# Fitting a helical minibinder to a TIGR02301 family protein

The starting design is a 63-residue minibinder that lays its third helix across a helical face of its target, a TIGR02301 family protein from an unclassified Methylobacterium.

Target: MAGPEAGFAQQSRGGSSRPAPKPSEKEKEPPPAPEPPPAPYDRDLLRLSEVIGSLAFLRDLCTAPDAAEWPARMKALMEAEGVTPSRRDRLAGAYNRGYRGYSLTYRVCTPAANEAAARYVAEGERLSHALASRFGG

Starting design: LKKLKKAAEKYLREAISRHPSREGERLLRRVEEIEDDDDEEEEELLRIAIAIAIFMGAIAYLR

Modelled complex:
């Protein structure tokens, strides 16, 4: 009836600290990361996600008409990249970093906040054009 | 790969519709030419195309 099968004394049989055969030369160093080596464009994707996050904050702070587009489009990007959970997590991290990086600095819409947003738009445009040119040839 | 291609075409067509550009149309043609196979390079192309299209579509509100 009240079986204490929930593994208390059962886990501590004598001598159960058998060391698994360990690889000796490297300290288990290549973990089983199914993650491929960084593609040439991963840094660019992470940077673009960070730019989107900064814009999501700054454009919302200033009540811009595009404010809702940035988080919605970041969600679409992460869903499109959702083939690899680790890539999705890295994109979300970059987005959050961009968003939070300004949330402590800008508390109200100021001309400086609009200037920062404009700089991030220009950077995202340059990044997008550079990437598109690489695909075009 | 098939889902990525479909998403890339969708977002690129949207971005071109809002702000036509030669680079966007060229990228859409590249995406449309991608076959349904297991090429990792084509998968990376599709991911980048989606990111570009998403960003370009968003800035259309700024122009």
């Amino acid at each position: 009836m009240a079986g204490p099968e929930a593994g208390f004394a059962q886990q501590s049989r004598g001598g159960s600290s058998r060391p698994a055969p360990k690889p000796s030369e490297k300290e288990k160093e290549p973990p089983p990361a199914p993650e491929p080596p960084p593609a040439p464009y991963d840094r660019d994707l992470l940077r673009l996600s960070e730019v989107i996050g900064s814009l999501a904050f700054l454009r919302d702070l200033c009540t811009a008409p595009d404010a809702a587009e940035w988080p919605a489009r970041m969600k679409a990007l992460m869903e499109a990249e959702g083939v690899t959970p680790s890539r999705r997590d890295r994109l979300a991290g970059a987005y959050n970093r961009g968003y939070r990086g300004y949330s402590l600095t800008y508390r109200v819409c100021t001309p400086a906040a609009n200037e920062a947003a404009a700089r991030y738009v220009a950077e995202g445009e340059r990044l997008s054009h550079a990437l598109a040119s690489r695909f075009g040839g | 790969l098939k889902k990525l291609k479909k998403a890339a075409e969708k977002y690129l067509r949207e971005a071109i519709s809002r702000h036509p550009s030669r680079e966007g149309e060229r990228l859409l043609r590249r995406v449309e030419e991608i076959e349904d196979d297991d090429d990792e390079e084509e998968e990376e192309l599709l991911r980048i195309a989606i990111a570009i299209a998403i960003f370009m579509g968003a800035i259309a509100y700024l122009r």

Binder Phe55 sits among target Leu48, Trp70 and Gly124. Binder Leu45 and Ile48 cover a hydrophobic patch formed by target Tyr41, Leu131 and Phe135, with the second helix alongside. All structures and binding effects here are model predictions, and experiments might disagree.

Each variant makes swaps in the current lead, initially the starting design. Target residues are labelled as such; all others are the binder's.

## The third helix and its flanks

Problem: What does isoleucine in place of Gly57 do to predicted affinity?

Solution: It leaves it about the same. Either residue only grazes target Arg73, which loses its salt bridge to Glu14. The starting design stays.

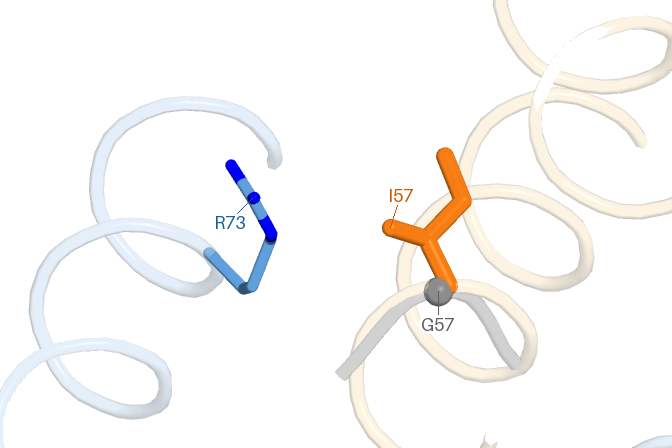
Isoleucine (orange) in place of Gly57 (gray), beside target Arg73 (blue). Only one of the repeated predictions is pictured each time, with dashes for its possible hydrogen bonds; the text counts only contacts that most of the models share.

Problem: Suppose the binder has phenylalanine in place of Leu45, leucine in place of Ile48 and glutamine in place of Ile54. What happens to binding?

Solution: It is predicted to improve, making this the current lead. Phe45 reaches target Tyr41, Leu48 trades target Phe135 for target Asp44, and Gln54 hydrogen-bonds to target Arg73. An amide plausibly suits that charged neighbour, though no swap can take sole credit.

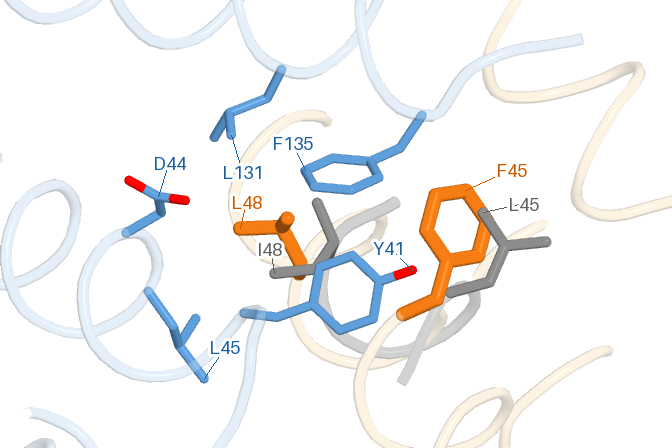
Leucine at 48 and phenylalanine at 45, with target Tyr41, Leu131 and Phe135.

Problem: Up, down or flat: binding with asparagine in place of Leu1, threonine in place of Glu23, isoleucine in place of Gly57 and methionine in place of Leu62?

Solution: Up, in the prediction, and all four carry forward. Flexible Met62 adds target Arg59 and Trp70, while Ile57 now rests against target Arg73; this broader packing may help. Thr23 exchanges a hydrogen bond to target His129 for contact with target Ser128. Asn1 makes no lasting contact.

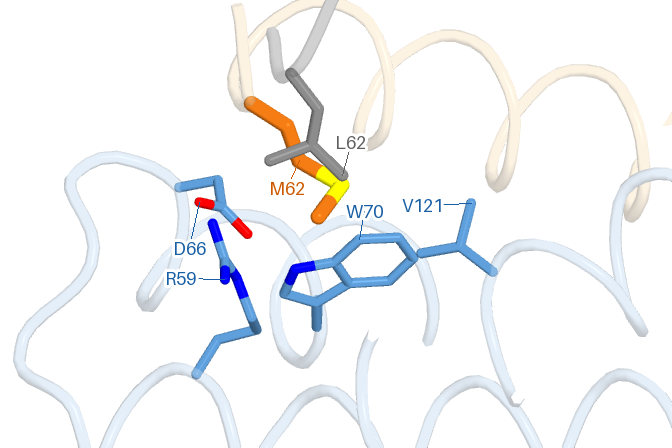
Methionine in place of Leu62, with target Arg59, Asp66, Trp70 and Val121.

Problem: Tighter, looser or the same with tyrosine in place of Glu41 and lysine in place of Ile50?

Solution: Far looser, as modelled, so both are discarded. Tyr41 gives up target Pro40 and merely brushes target Tyr41. Lys50 presses on target Ala80, possibly confining a charge that prefers water.

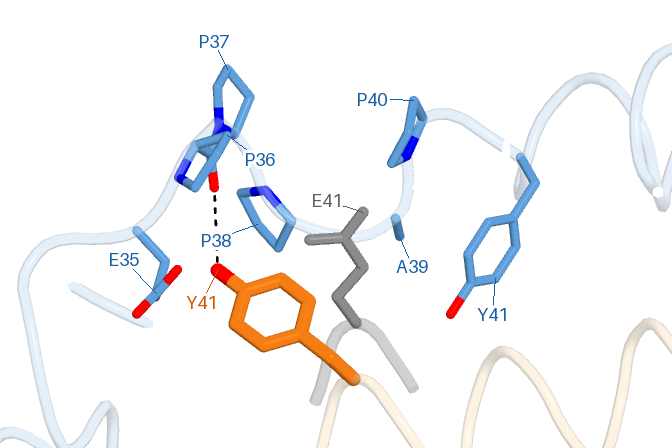
Tyrosine in place of Glu41, near target Pro40 and Tyr41.

Problem: Judge valine in place of Leu48: does predicted binding drop?

Solution: Yes, it drops, and leucine stays. Valine loses target Asp44, and neighbouring Phe45 loses target Tyr41 and Leu131. The shorter side chain probably underfills the patch.

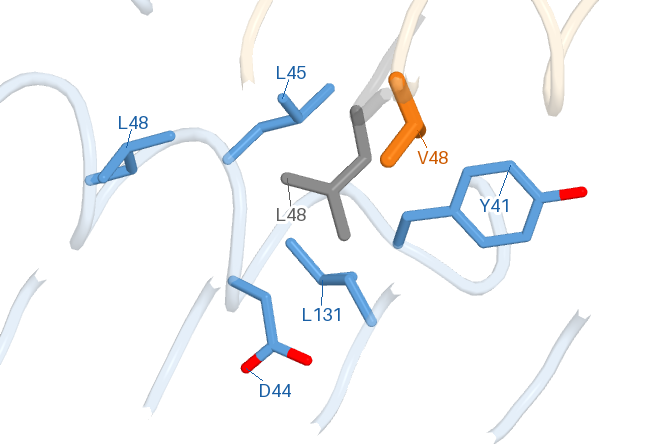
Valine in place of Leu48, with target Tyr41, Asp44 and Leu131.

## Around target Trp70

Problem: Assume threonine in place of Ile52, leucine in place of Phe55 and leucine in place of Ala58. Is binding predicted to drop?

Solution: Yes, steeply; the current lead stands. Thr52 keeps its partners and Leu58 gains some, but Leu55 retains only target Gly124. Losing the aromatic ring may outweigh the added packing.

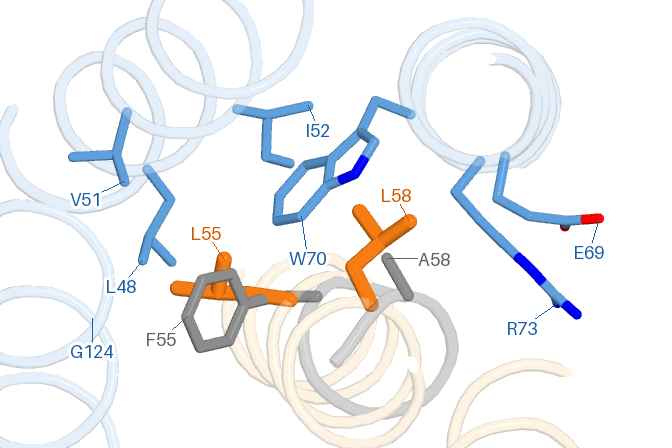
Leucines in place of Phe55 and Ala58, with target Trp70, Arg73 and Gly124.

Problem: What does aspartate in place of Ala58 do to predicted affinity?

Solution: It reduces it greatly, so alanine stays. Asp58 forms a salt bridge with target Arg73 but lies against target Trp70 and near target Glu69. Repulsion and partial burial of the charge probably cost more than the bridge returns.

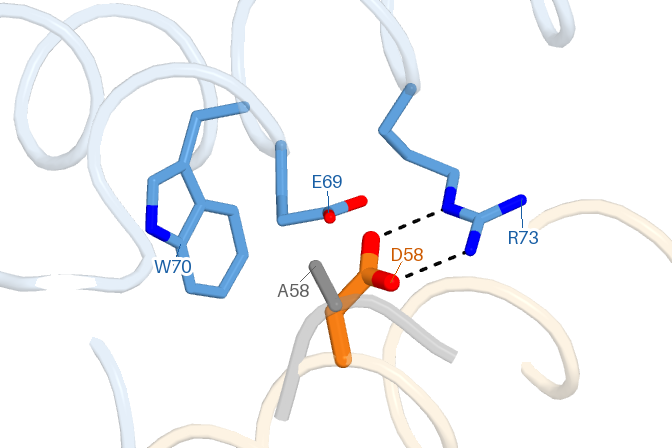
Aspartate in place of Ala58, with target Glu69, Trp70 and Arg73.

## The patch at target Tyr41 and Phe135

Problem: Suppose we put methionine in place of both Leu27 and Phe45, asparagine in place of Glu41 and leucine in place of Ile57. What happens?

Solution: Binding is expected to weaken, and none is kept. Both methionines lose target Leu131, and Met45 also loses target Tyr41, suggesting thinner hydrophobic cover. Asn41 only skims target Pro40, while Leu57 still meets target Arg73.

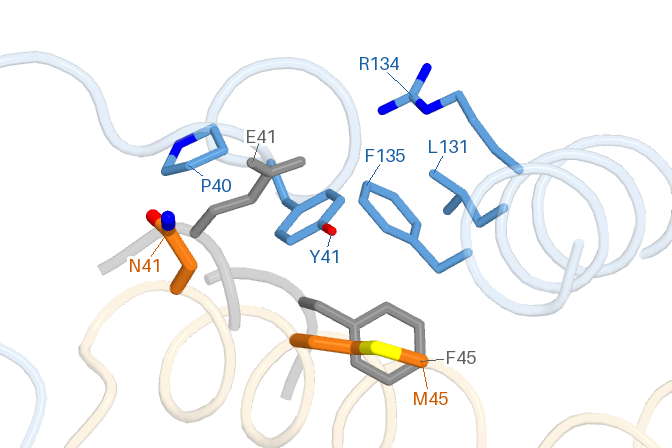
Methionine at 45 and asparagine at 41, with target Pro40, Tyr41 and Phe135.

Problem: Up, down or flat: binding with leucine in place of Phe45?

Solution: Up, by prediction, so this reversion becomes the current lead. Leucine keeps target Tyr41, Leu131 and Phe135, while Leu27 gains target Phe135. The smaller side chain may let its neighbours settle closer.

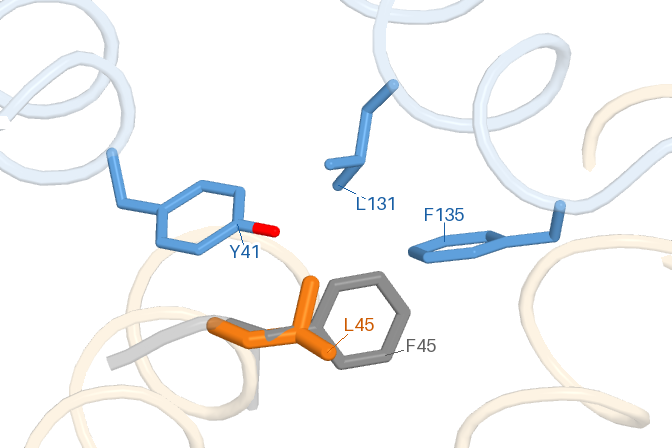
Leucine in place of Phe45, with target Tyr41, Leu131 and Phe135.

Problem: Give a verdict on isoleucine in place of both Thr23 and Leu48, glutamate in place of Arg26 and phenylalanine in place of Leu27: tighter, looser or the same?

Solution: Much looser, as computed; the current lead stands. Although Phe27 adds target Ser128, Ile23 loses the hydrogen bond Thr23 now makes to target His129, Glu26 leaves target Ala132, and Ile48 loses target Asp44. Any of these could contribute.

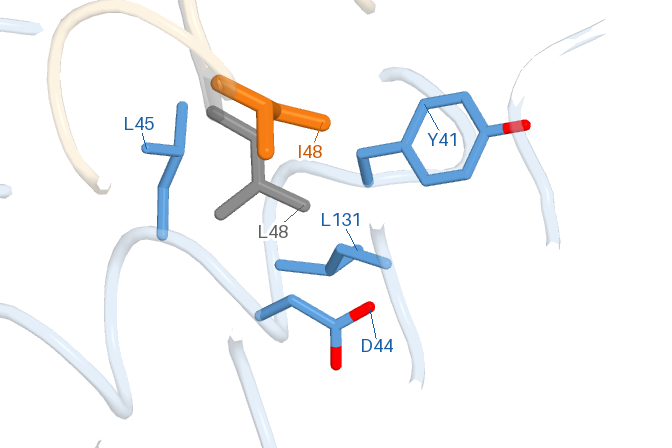
Isoleucine in place of Leu48, with target Tyr41, Asp44 and Leu131.

## The central pocket

Problem: Judge methionine in place of Leu4, isoleucine in place of both Leu27 and Leu48, and valine in place of Phe55: does binding drop?

Solution: Yes, predicted binding falls, and the variant is set aside. Val55 reaches only target Leu48, probably leaving the pocket underfilled. Ile27 loses target Leu131, Ile48 moves toward target Phe135, and Met4 grazes target Ala80.

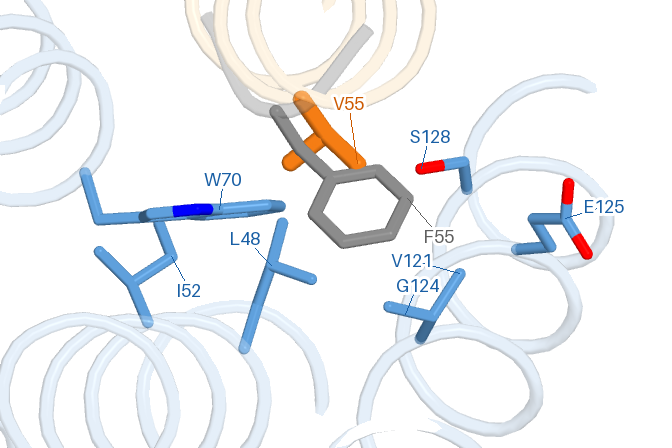
Valine in place of Phe55, with target Leu48, Trp70 and Val121.

Problem: Assume phenylalanine in place of Leu27, lysine in place of Leu48, isoleucine in place of Phe55 and tryptophan in place of Tyr61. Is binding predicted to drop?

Solution: Yes, so none carries forward. The binder shifts: Lys48 pairs with target Glu81, Ile55 moves to target Ile52, Arg73 and Leu77, Phe27 loses target Leu131, and Trp61 reaches target Pro65. The original hydrophobic residues may hold the helix in position.

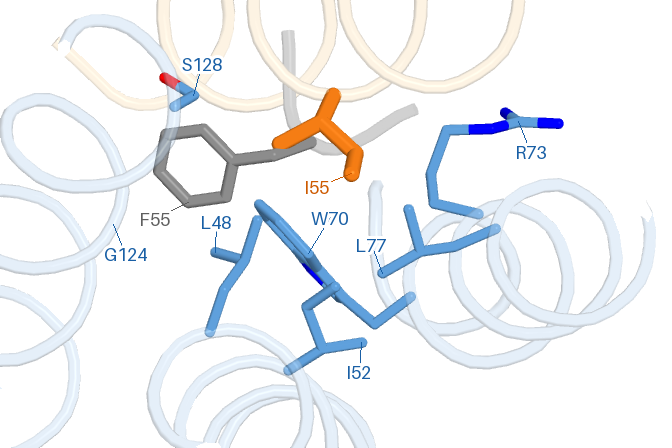
Isoleucine in place of Phe55, with target Ile52, Trp70, Arg73 and Leu77.

## The rim and neighbouring positions

Problem: What do histidine in place of Arg30, glutamine in place of Glu44 and tryptophan in place of Leu45 do to predicted affinity?

Solution: They reduce it and are discarded. His30 hydrogen-bonds to the backbone of target Ala132, but Gln44 turns a salt bridge with target Arg87 into a hydrogen bond. Trp45, perhaps too bulky, loses target Phe135.

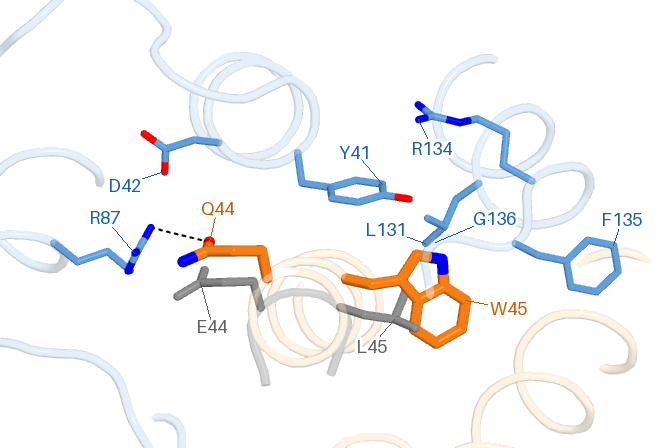
Tryptophan at 45 and glutamine at 44, with target Tyr41, Arg87 and Phe135.

Problem: Suppose glycine stands in place of Ala60. What happens to binding?

Solution: It is expected to weaken, so alanine stays. Neither residue steadily touches the target, so local contacts offer no explanation. Glycine may destabilize the helix; elsewhere, Thr23 loses target Ser128 and His129.

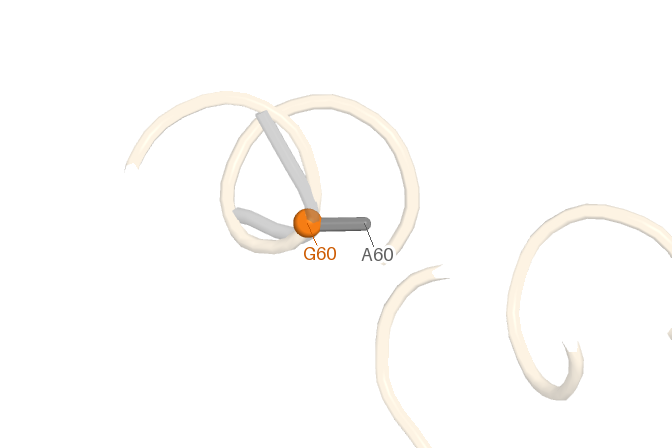
Glycine in place of Ala60, with no target residue close enough to draw.

Problem: Up, down or flat: binding with arginine in place of His19 and alanine in place of Ile59?

Solution: Down, as modelled; neither is kept. Loop position 19 has no steady partner either way. Ala59 loses target Val121 and scarcely reaches target Trp70, suggesting that isoleucine's bulk is useful.

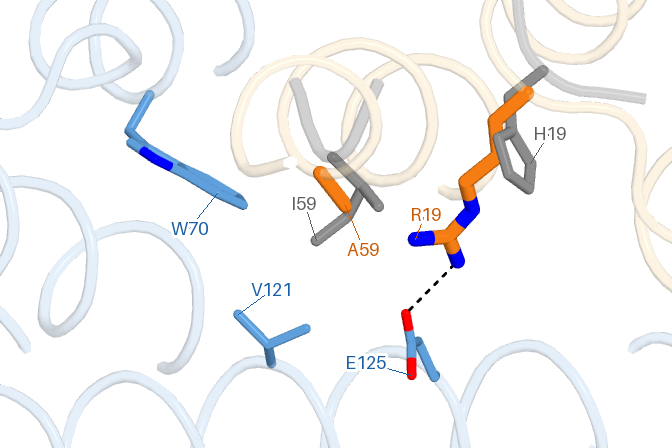
Alanine at 59 and arginine at 19, with target Trp70, Val121 and Glu125.

Problem: Tighter, looser or the same with valine in place of Glu42 and alanine in place of Tyr61?

Solution: About the same, by prediction, so the current lead remains. Position 42 stays off the interface, and Ala61 still meets target Asp66 and Glu69. The ring appears dispensable.

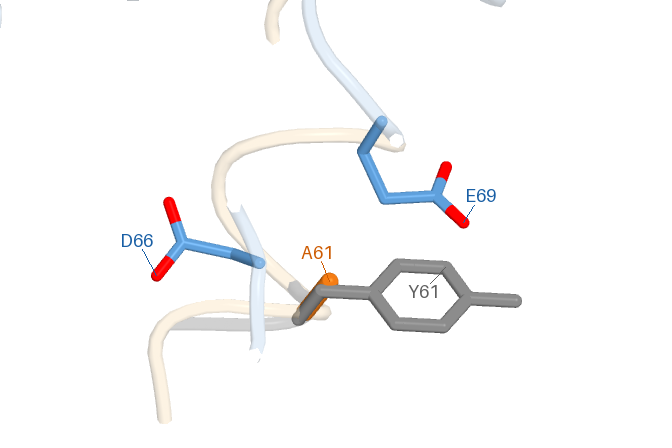
Alanine in place of Tyr61, with target Asp66 and Glu69.

Problem: Judge isoleucine in place of Lys3, asparagine in place of Arg30, valine in place of Ile52 and phenylalanine in place of Tyr61: does predicted binding drop?

Solution: Yes, and the variant is set aside. The contacts explain little: every swapped position keeps its partners, and Asn30 adds a hydrogen bond to the backbone of target Ala132. Smaller Val52 might fit less snugly against target Leu48 and Leu131.

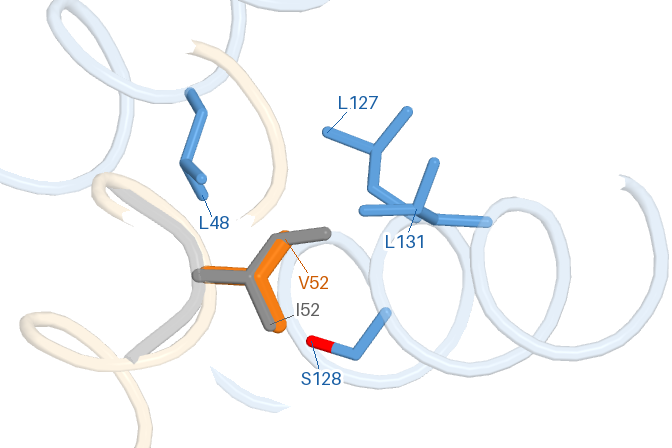
Valine in place of Ile52, with target Leu48, Ser128 and Leu131.

Problem: Assume glutamate in place of Asp37 and glutamine in place of Arg63. Is binding predicted to drop?

Solution: No, it is predicted to rise, and both carry forward. Neither loop position steadily contacts the target before or after, so the cause is unclear. Elsewhere, Arg47 gains target Val83 and a hydrogen bond to the backbone of target Glu81, while Thr23 loses target His129.

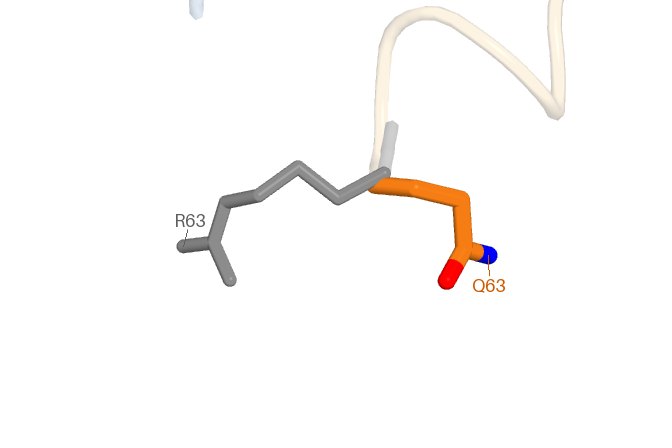
Glutamine in place of Arg63, with no target residue close enough to draw.

## What this target wants

That last variant is the best overall, predicted to bind far better than the start.

Final design: NKKLKKAAEKYLREAISRHPSRTGERLLRRVEEIEDEDDEEEEELLRLAIAIAQFMIAIAYMQ

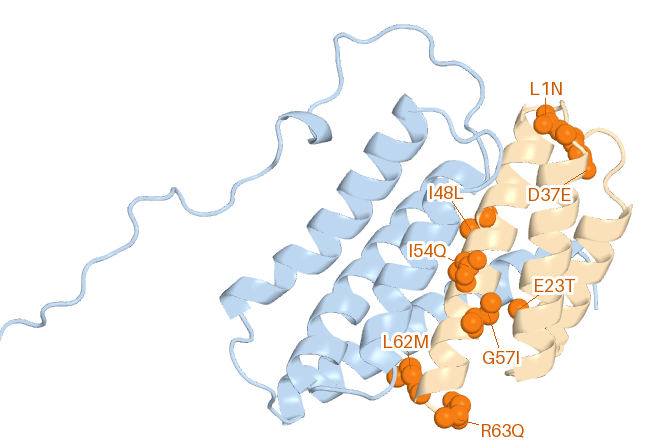
The final complex, with the target pale blue, the binder pale orange and side chains that differ from the start as orange spheres.

The predictions favor a hydrophobic third helix centred on aromatic Phe55, with Ile52 and Ile59 beside it, although these are only ever replaced alongside other swaps. Leucines at 27, 45 and 48 suit the patch around target Leu131; single swaps support leucine over phenylalanine at 45 and over valine at 48. Toward target Trp70 and Arg73, the favored combination is polar Gln54, small Ala58, and nonpolar Ile57 and Met62, while position 61 seems tolerant.

The predictions argue against aspartate at 58, glycine at 60 and, less directly, smaller side chains at 52, 55 and 59. A new salt bridge appears to be a poor trade when it disturbs this hydrophobic fit.